Mutating a nanobody against a Uma2 family endonuclease

The surface this nanobody covers is a helix and the neighbouring strands and loops of a Uma2 family endonuclease from a Thermotogota bacterium. It is a largely hydrophobic patch with charged residues around it. All structures and binding effects here come from computation, and none is an experimental finding.

Target sequence: MAVAVKEKTDERRERLLRLLTYEVVDGKPIYYRGYKEVLEGKKHPEEIMGSSALQWYLLRSLVKRLFHLEDKGYILAFGEVGLHISKGKNRSLDIALFRAGDVKPNTRYSSYPPVLVVEIDVKAHVEDVLEYMLNKVEELLNFGTDKVVWIFTKPKKVFVFEKGKRPTIYDWDEEVELLEGVKVRLSDFLKQP

Starting nanobody: QVQLQESGGGLVQAGSSLRLACAATGSTNNILLQGWYRQAPGKQRGMVAIIFGEVFIDYADSVKGRFTISRDNAKNTVYLQMNSLKPEDTATYYCHAIVHNPGGDTFRLKKYWGQGTQVTVSS

Co-folded model of the target and the binder:
């Protein structure tokens, strides 16, 4: 029992590290903010992995507004969208809008750039979130994405990134254009009946 | 090209305050992010406080409520006010900046580090 418990503890730690990996970039895992407290038994994984009601509600609201773009030759992907950028660089996206001709519904990650990516960061999912965001945005835009919209729920900010432009930061009560005239004001989503 | 110069480190007693400054010079027009990282012996370098633009600020949990970051845009200088210092705040503090280097059809980031300034907090 002591040997089996020790082996389960080592396997549990390795399993927890894999569970608590938010992304792998250049062969290096990026862990959820607070993962050390989970490893130490001070928190449960669900306390830091943050699929909160706010997360899925914002995702649902954004998806609803973006679905109409499918009439304009786009296909909307959402949830946990895997994107293969290059060897050793795979990214997970919350919402991605692709040109319809680029989508092949197979068992591989998409390897064509989405035109729009929308990220929802409910709890600053990773430590050093601003540098993480900037690195991911750089990769996406240089891969060929036209626009990245990054939503922070805790400070209630929206960052908009486009090639050749300085990033713009909006408050949630400001109108932000996503693509093709689709505009959102995040505070309006939260005024539910 | 950006140069970062830290100042304000030193040796202080626990409970004291220090104020670090990080002046950015050179091609500073496109600085997106400026802030402070620290590294204690045997530890990895970690984020302490970062400011993006003028109003978006993030802090490490261990310093929230004790440290305050601020920016003087006219001087391209970022300050870290460190209050209620503890022995565990002892580290080399590095200034960091990320610069957006727009070039036609690319989105390029350049990253800069200062030489570091030592902060030692004795008990």
């Amino acid at each position: 029992m002591a040997v089996a418990v020790k082996e389960k503890t080592d396997e549990r730690r390795e399993r927890l590290l894999r569970l608590l990996t938010y992304e792998v970039v250049d062969g290096k895992p990026i862990y959820y903010r607070g993962y050390k407290e989970v490893l130490e038994g001070k928190k449960h994984p669900e306390e830091i992995m943050g699929s909160s009601a706010l997360q899925w509600y914002l995702l649902r609201s954004l998806v609803k507004r973006l679905f109409h773009l499918e009439d304009k030759g786009y296909i909307l992907a959402f949830g946990e969208v895997g994107l293969h950028i290059s060897k050793g660089k795979n990214r997970s996206l919350d919402i991605a809008l692709f040109r319809a001709g680029d989508v092949k519904p197979n068992t591989r990650y998409s390897s064509y750039p989405p035109v729009l990516v929308v990220e929802i960061d409910v709890k600053a999912h990773v430590e050093d979130v601003l540098e993480y965001m900037l690195n991911k945005v750089e990769e996406l835009l240089n891969f060929g994405t036209d626009k990245v919209v990054w939503i922070f729920t805790k400070p209630k900010k929206v960052f908009v990134f486009e090639k050749g432009k300085r990033p713009t930061i909006y408050d949630w009560d400001e109108e932000v254009e996503l693509l093709e005239g689709v505009k959102v004001r995040l505070s309006d989503f939260l005024k539910q009946p | 090209q950006v140069q970062l110069q830290e100042s304000g480190g030193g040796l202080v007693q626990a409970g004291s305050s220090l104020r670090l400054a990080c002046a950015a010079t050179g091609s500073t027009n496109n600085i997106l992010l400026q802030g402070w990282y620290r590294q204690a012996p045997g530890k990895q370098r970690g984020m302490v406080a970062i400011i993006f633009g003028e109003v978006f600020i993030d802090y490490a949990d261990s310093v929230k409520g004790r440290f305050t970051i601020s920016r003087d845009n006219a001087k391209n200088t970022v300050y870290l006010q460190m209050n209620s210092l503890k022995p565990e705040d002892t580290a080399t503090y590095y200034c960091h900046a990320i610069v957006h280097n727009p070039g036609g059809d690319t989105f390029r980031l350049k990253k800069y580090w200062g030489q570091g300034t030592q902060v030692t907090v004795s008990s």

Numbering runs sequentially along each chain, without an antibody scheme. Mutations are always in the binder, and each design is compared with the parent sequence, meaning the best one so far.

The first design carries L32F in CDR1 and L109F in CDR3, and its predicted binding strength grows. Binder L32 touches only target P167, whereas F32 also reaches L134, F159 and F161. F109 keeps the leucine's contacts with target L134 and E138, including a backbone hydrogen bond to E138, and adds F161 and P167. The pose shifts, bringing binder Y37 and M47 against target E127. The larger rings probably fill the hydrophobic patch better, though their contributions cannot be separated. This becomes the parent sequence.

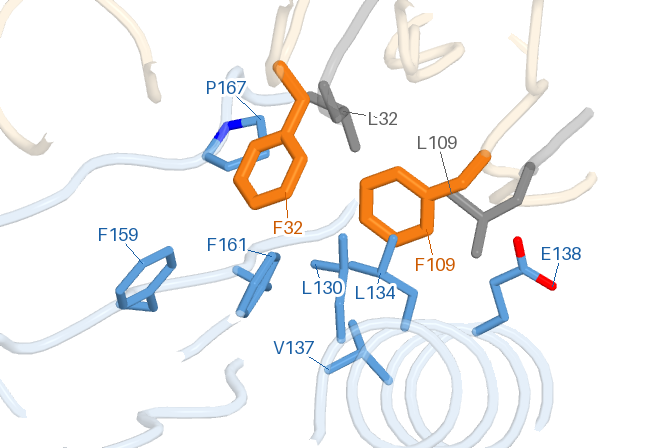
L32F and L109F beside target L134, F159, F161 and P167, with old side chains gray, new ones orange and target residues blue. In every panel, a dashed line is a polar contact in that particular model; a bond that most other predictions lack is treated as absent in the text.

Next come I50V and V55I, both in CDR2. Per the model, binding moves sharply downward. Binder I50 rests against target E127 and V55 against target I169, and neither replacement holds a steady contact. Binder Y37 and D58 also lose hydrogen bonds to E127. The fit here seems sensitive to even a methyl group.

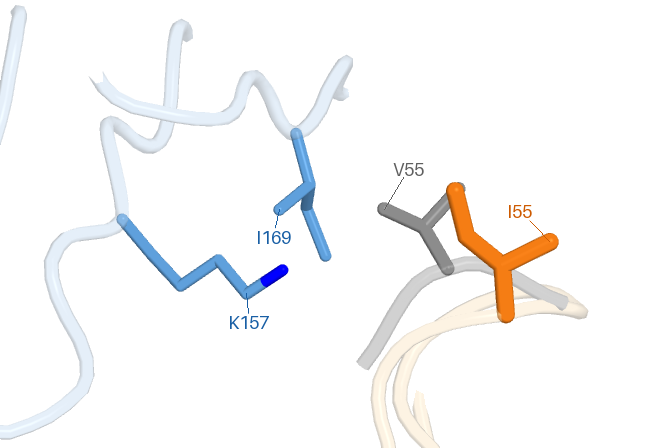
V55I with target K157 and I169.

Swapped into the parent sequence, I31D in CDR1 and Y59G in CDR2 are predicted to impair binding severely. D31 gains a salt bridge and a backbone hydrogen bond with target R166, which the isoleucine only grazes. However, G59 loses the tyrosine's backbone hydrogen bond to target H125, and contacts with target V126 and E127 go too. Glycine may loosen the CDR2 backbone by more than a new charge pair can repay.

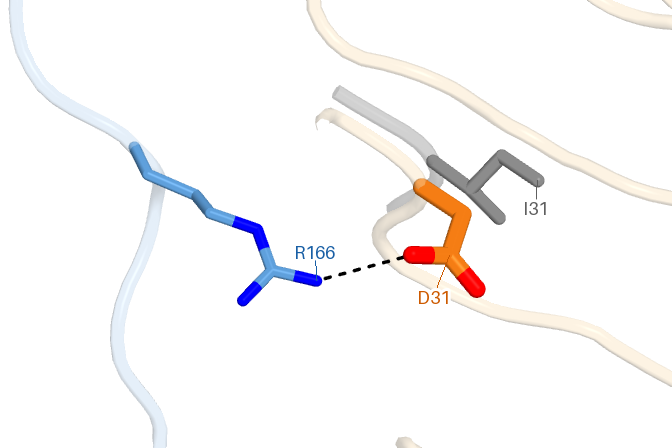
I31D with target R166.

With F52N and Y59W in CDR2, the binder is expected to be on par with the parent sequence. Binder F52 covers target V126, L130, F159 and I169, while N52 retains only I169. In a shifted pose, W59 trades the hydrogen bond to target H125 for packing on V129, F152 and P155. A gain may be offsetting a loss, so this does not show that F52 is dispensable.

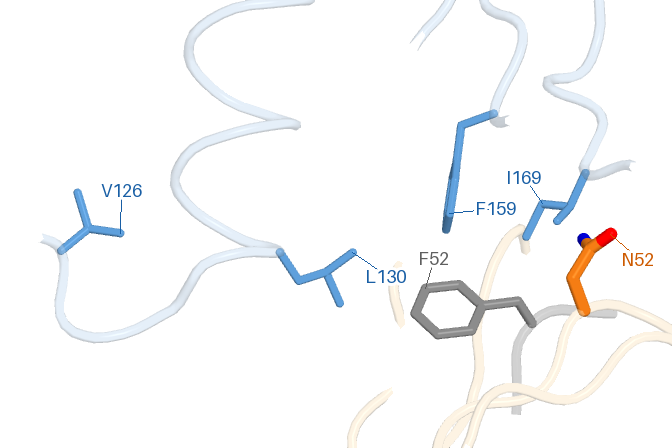
F52N with target V126, L130, F159 and I169.

For the variant with F107S and K111N in CDR3, predicted binding strength shrinks drastically. In the parent sequence, F107 lies against target E138, L141 and K163, and K111 forms a salt bridge with target E131. Losing both a ring and a charge pair is a plausible cause, but the model cannot place this variant reliably, so its contacts are unknown.

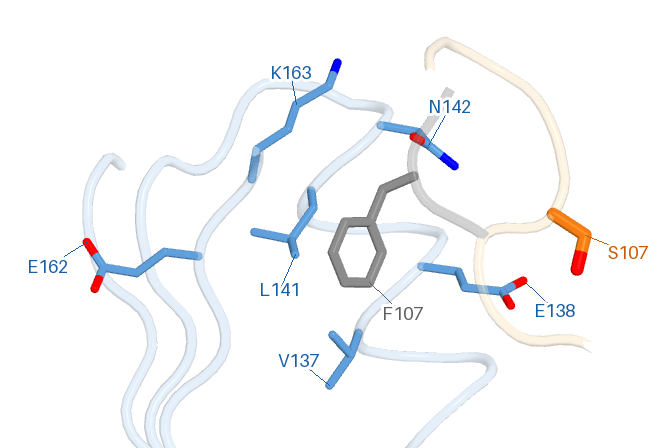
F107S, with the variant laid onto the earlier design's pose, near target E138, L141, N142 and K163.

After P102N and T106S in CDR3, modelled binding moves neither up nor down. Binder P102 sits against target G164, while N102 only brushes the G164 to R166 loop. Threonine and serine at 106 both hardly reach target N142. Neither original side chain appears to contribute much.

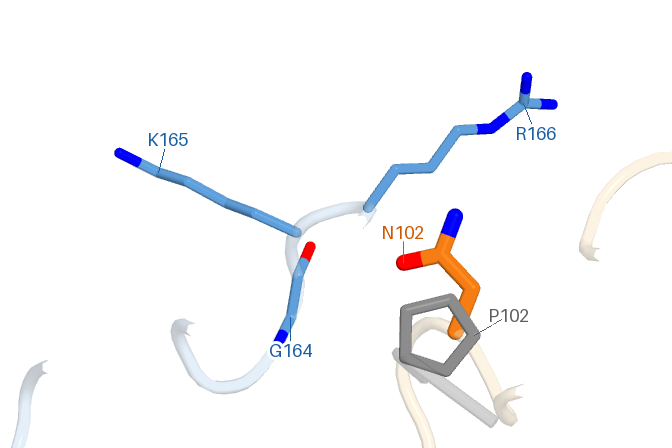
P102N with target G164, K165 and R166.

Introducing I50V with F109V is predicted to weaken binding greatly. V109 keeps the backbone hydrogen bond to target E138 but none of the ring's packing on L134, E138, F161 and P167, and V50 leaves target E127. The pose shifts, and binder F32 comes off target F159 and F161. Valine is probably too short at one or both sites.

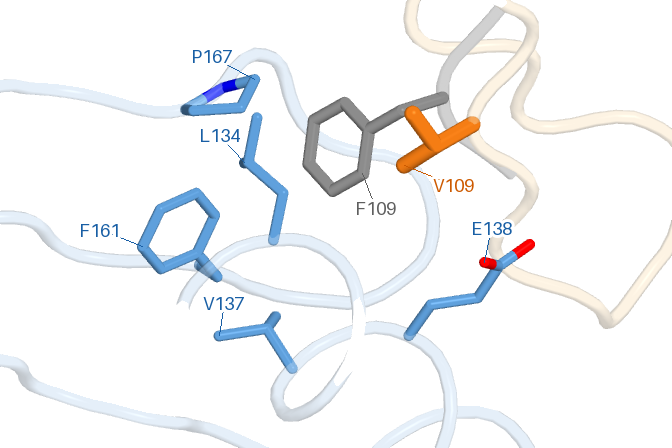
F109V with target L134, V137, E138, F161 and P167.

In terms of computed binding, H100Y and P102L in CDR3 make the binder superior to the parent sequence. Y100 lies against target R166 and P167, as the histidine does. L102 extends the proline's contact with target G164 to K165 and R166, and binder F109 picks up target V137. Covering the loop and the aliphatic stems of its basic residues may be what helps, though neither mutation is tested alone. This is the new parent sequence, carrying all four mutations.

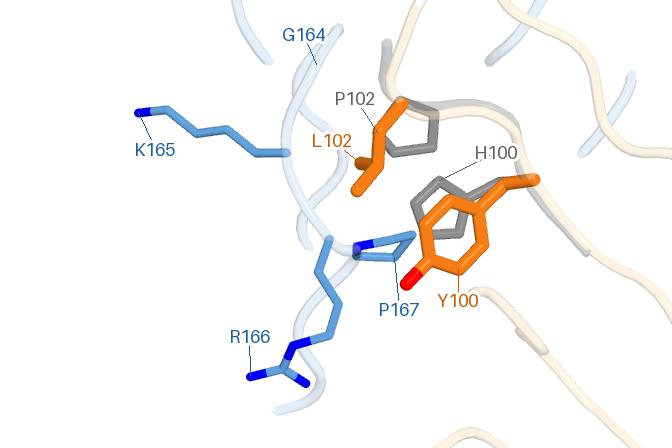
H100Y and P102L with target G164, K165, R166 and P167.

For the design with E54Q and D58R in CDR2, the expected strength of binding falls. Position 54 has no stable target contact either way. Binder D58, though, hydrogen bonds to target H125 and the backbone of V126 and E127, while R58 holds none of these, and other contacts with E127 disappear. A short carboxylate can accept hydrogen bonds from backbone amides and arginine cannot, so D58R is the likelier cause.

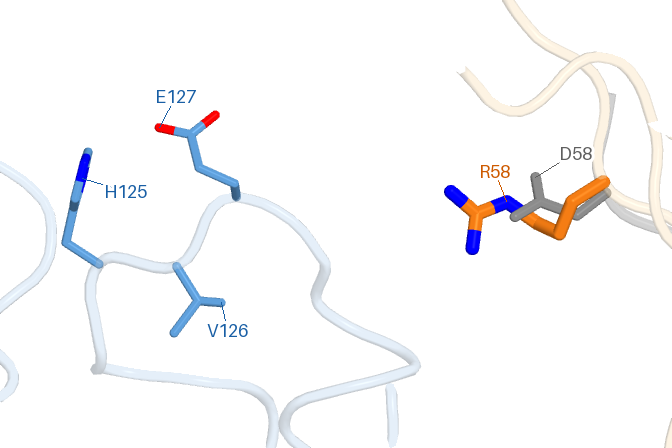
D58R with target H125, V126 and E127.

With L102S and F109L, the model has binding moving far downward. S102 merely skims the target loop that leucine covers. L109 keeps target L134 and the backbone hydrogen bond, but stops packing on V137, E138 and F161. Both mutations remove nonpolar surface, and a salt bridge gained between binder K111 and target E131 evidently does not compensate.

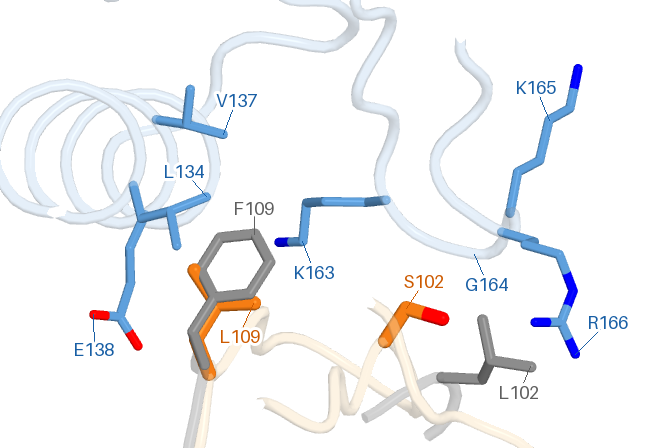
L102S and F109L with target L134, V137, E138 and the K163 to R166 loop.

Placed in the parent sequence, L33M in CDR1 and T106V in CDR3 leave predicted binding essentially unaltered. M33 makes only faint contact with target L130, where the leucine packs, and V106 is as marginal to target N142 as the threonine. Both positions seem to have some latitude.

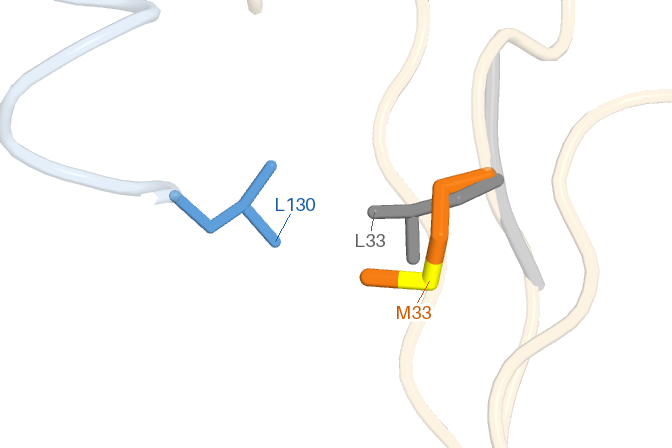
L33M with target L130.

Together, F107S and F109L make the binder far inferior to the parent sequence in modelled binding. Both backbone hydrogen bonds, to target N142 and E138, survive. But S107 packs only on target L141, L109 loses V137 and F161, and binder F32 slips off target F159 and F161 as the pose moves. This suggests that the backbone bonds need the rings' packing alongside them.

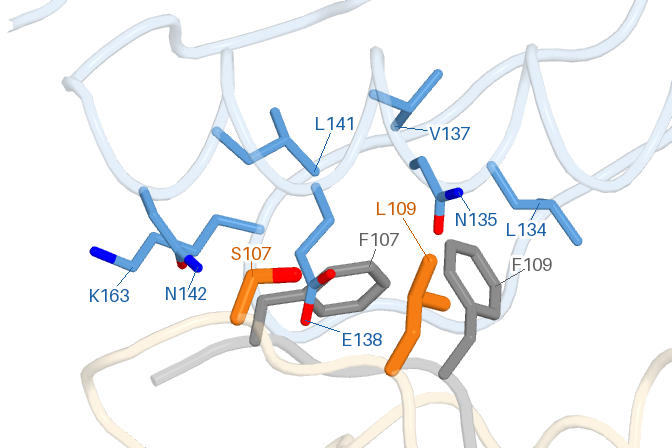
F107S and F109L with target L134, V137, E138, L141, N142 and K163.

For the F107H and R108N variant, predicted binding strength declines. H107 still reaches target L141 and K163 and now packs on N142, but gives up E138. Binder D105 loses its backbone hydrogen bond to K163, and F109 loses target V137. Position 108 scarcely meets target E138 before or after. A smaller, more polar ring may suit the site less well, although removing a positive charge near E138 could also matter.

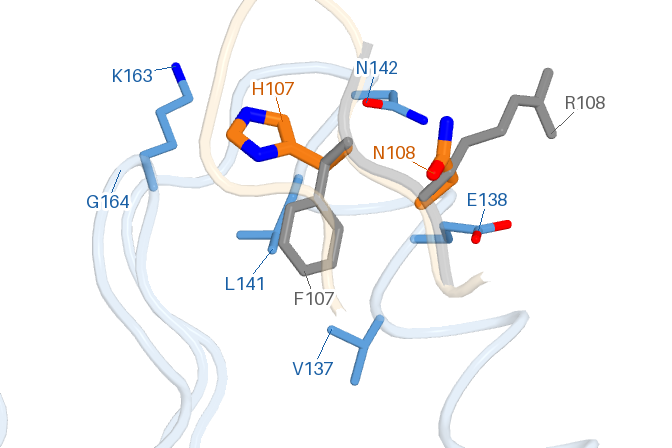
F107H and R108N with target V137, E138, L141, N142 and K163.

Following G104A and F107Y, computed binding stays about level. Y107 keeps target L141, K163 and the backbone hydrogen bond to N142, although packing on E138 goes, as does binder F109's contact with target V137. A104 loses only the glycine's glancing contact with K163. The site at 107 apparently accepts a hydroxyl on a six-membered ring.

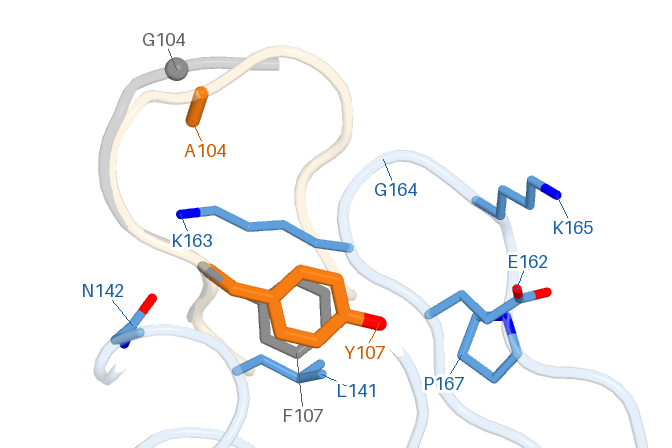
G104A and F107Y with target L141, N142 and K163.

Swapping in F56E in CDR2 along with F107N is predicted to damage binding badly. Binder F56 spans target V126, P155, K157 and F159, whereas E56 only grazes K157. N107 loses all the ring's packing, and its backbone hydrogen bond moves from target N142 to E138 in a shifted pose. Polar side chains presumably cannot replace the nonpolar contact at these two ends of the interface.

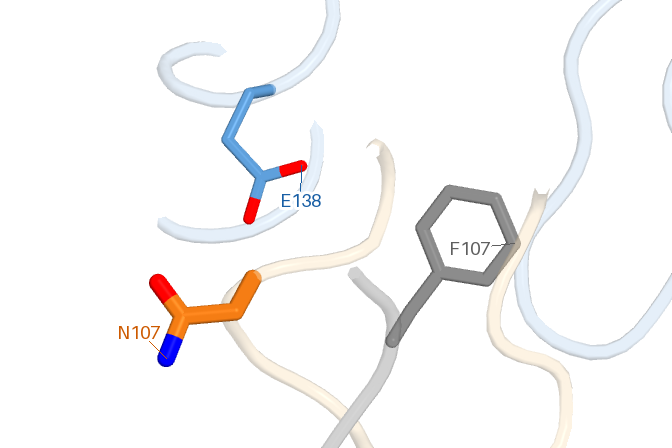
F107N with target E138, the old binder laid onto the new pose.

Pairing F32Y with F107Y makes the binder much inferior to the parent sequence in predicted binding. Y107 makes the same contacts as in the design where it is tolerated, which points to F32Y. Y32 keeps target L134, F161 and P167 but loses F159, and binder Y37 and M47 leave target E127. The hydroxyl probably fits poorly among these hydrophobic residues.

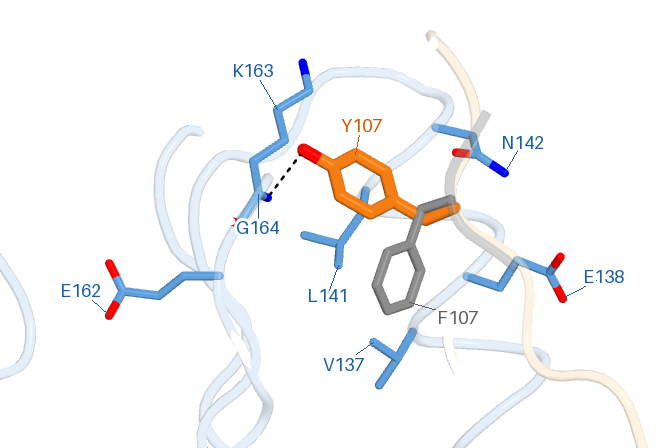
F107Y with target E138, L141, N142 and K163.

The best design overall carries L32F, H100Y, P102L and L109F. It is predicted to bind far better than the starting nanobody, with a confidently modelled interface.

Final nanobody: QVQLQESGGGLVQAGSSLRLACAATGSTNNIFLQGWYRQAPGKQRGMVAIIFGEVFIDYADSVKGRFTISRDNAKNTVYLQMNSLKPEDTATYYCHAIVYNLGGDTFRFKKYWGQGTQVTVSS

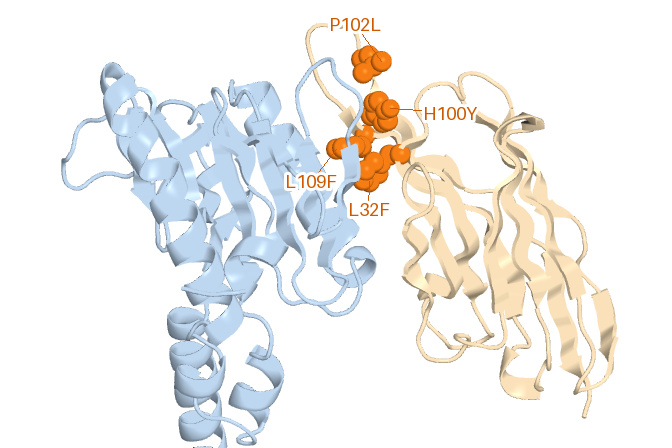
The whole final complex, with the target pale blue, the binder pale orange and side chains that differ from the start as orange spheres.

For this target, the predictions favor phenylalanine at binder positions 32 and 109, covering the hydrophobic patch around target L134 and F161. They favor phenylalanine or tyrosine at 107 against target L141, and the pairing of Y100 and L102 along the target's G164 to P167 loop. In CDR2, the best design keeps F52 and F56 over target V126 and F159, I50 against target E127, and D58 as a hydrogen bond acceptor for the target's H125 to E127 stretch. Binder positions 33, 104 and 106 look tolerant of the modest changes tried.

Since the mutations come in pairs, individual blame is inferred, but the predictions argue against small or polar replacements at 56, 107 and 109, tyrosine at 32, valine at 50, arginine at 58 and glycine at 59. Extra salt bridges do not rescue designs that lose packing, so keep the hydrophobic patch covered first.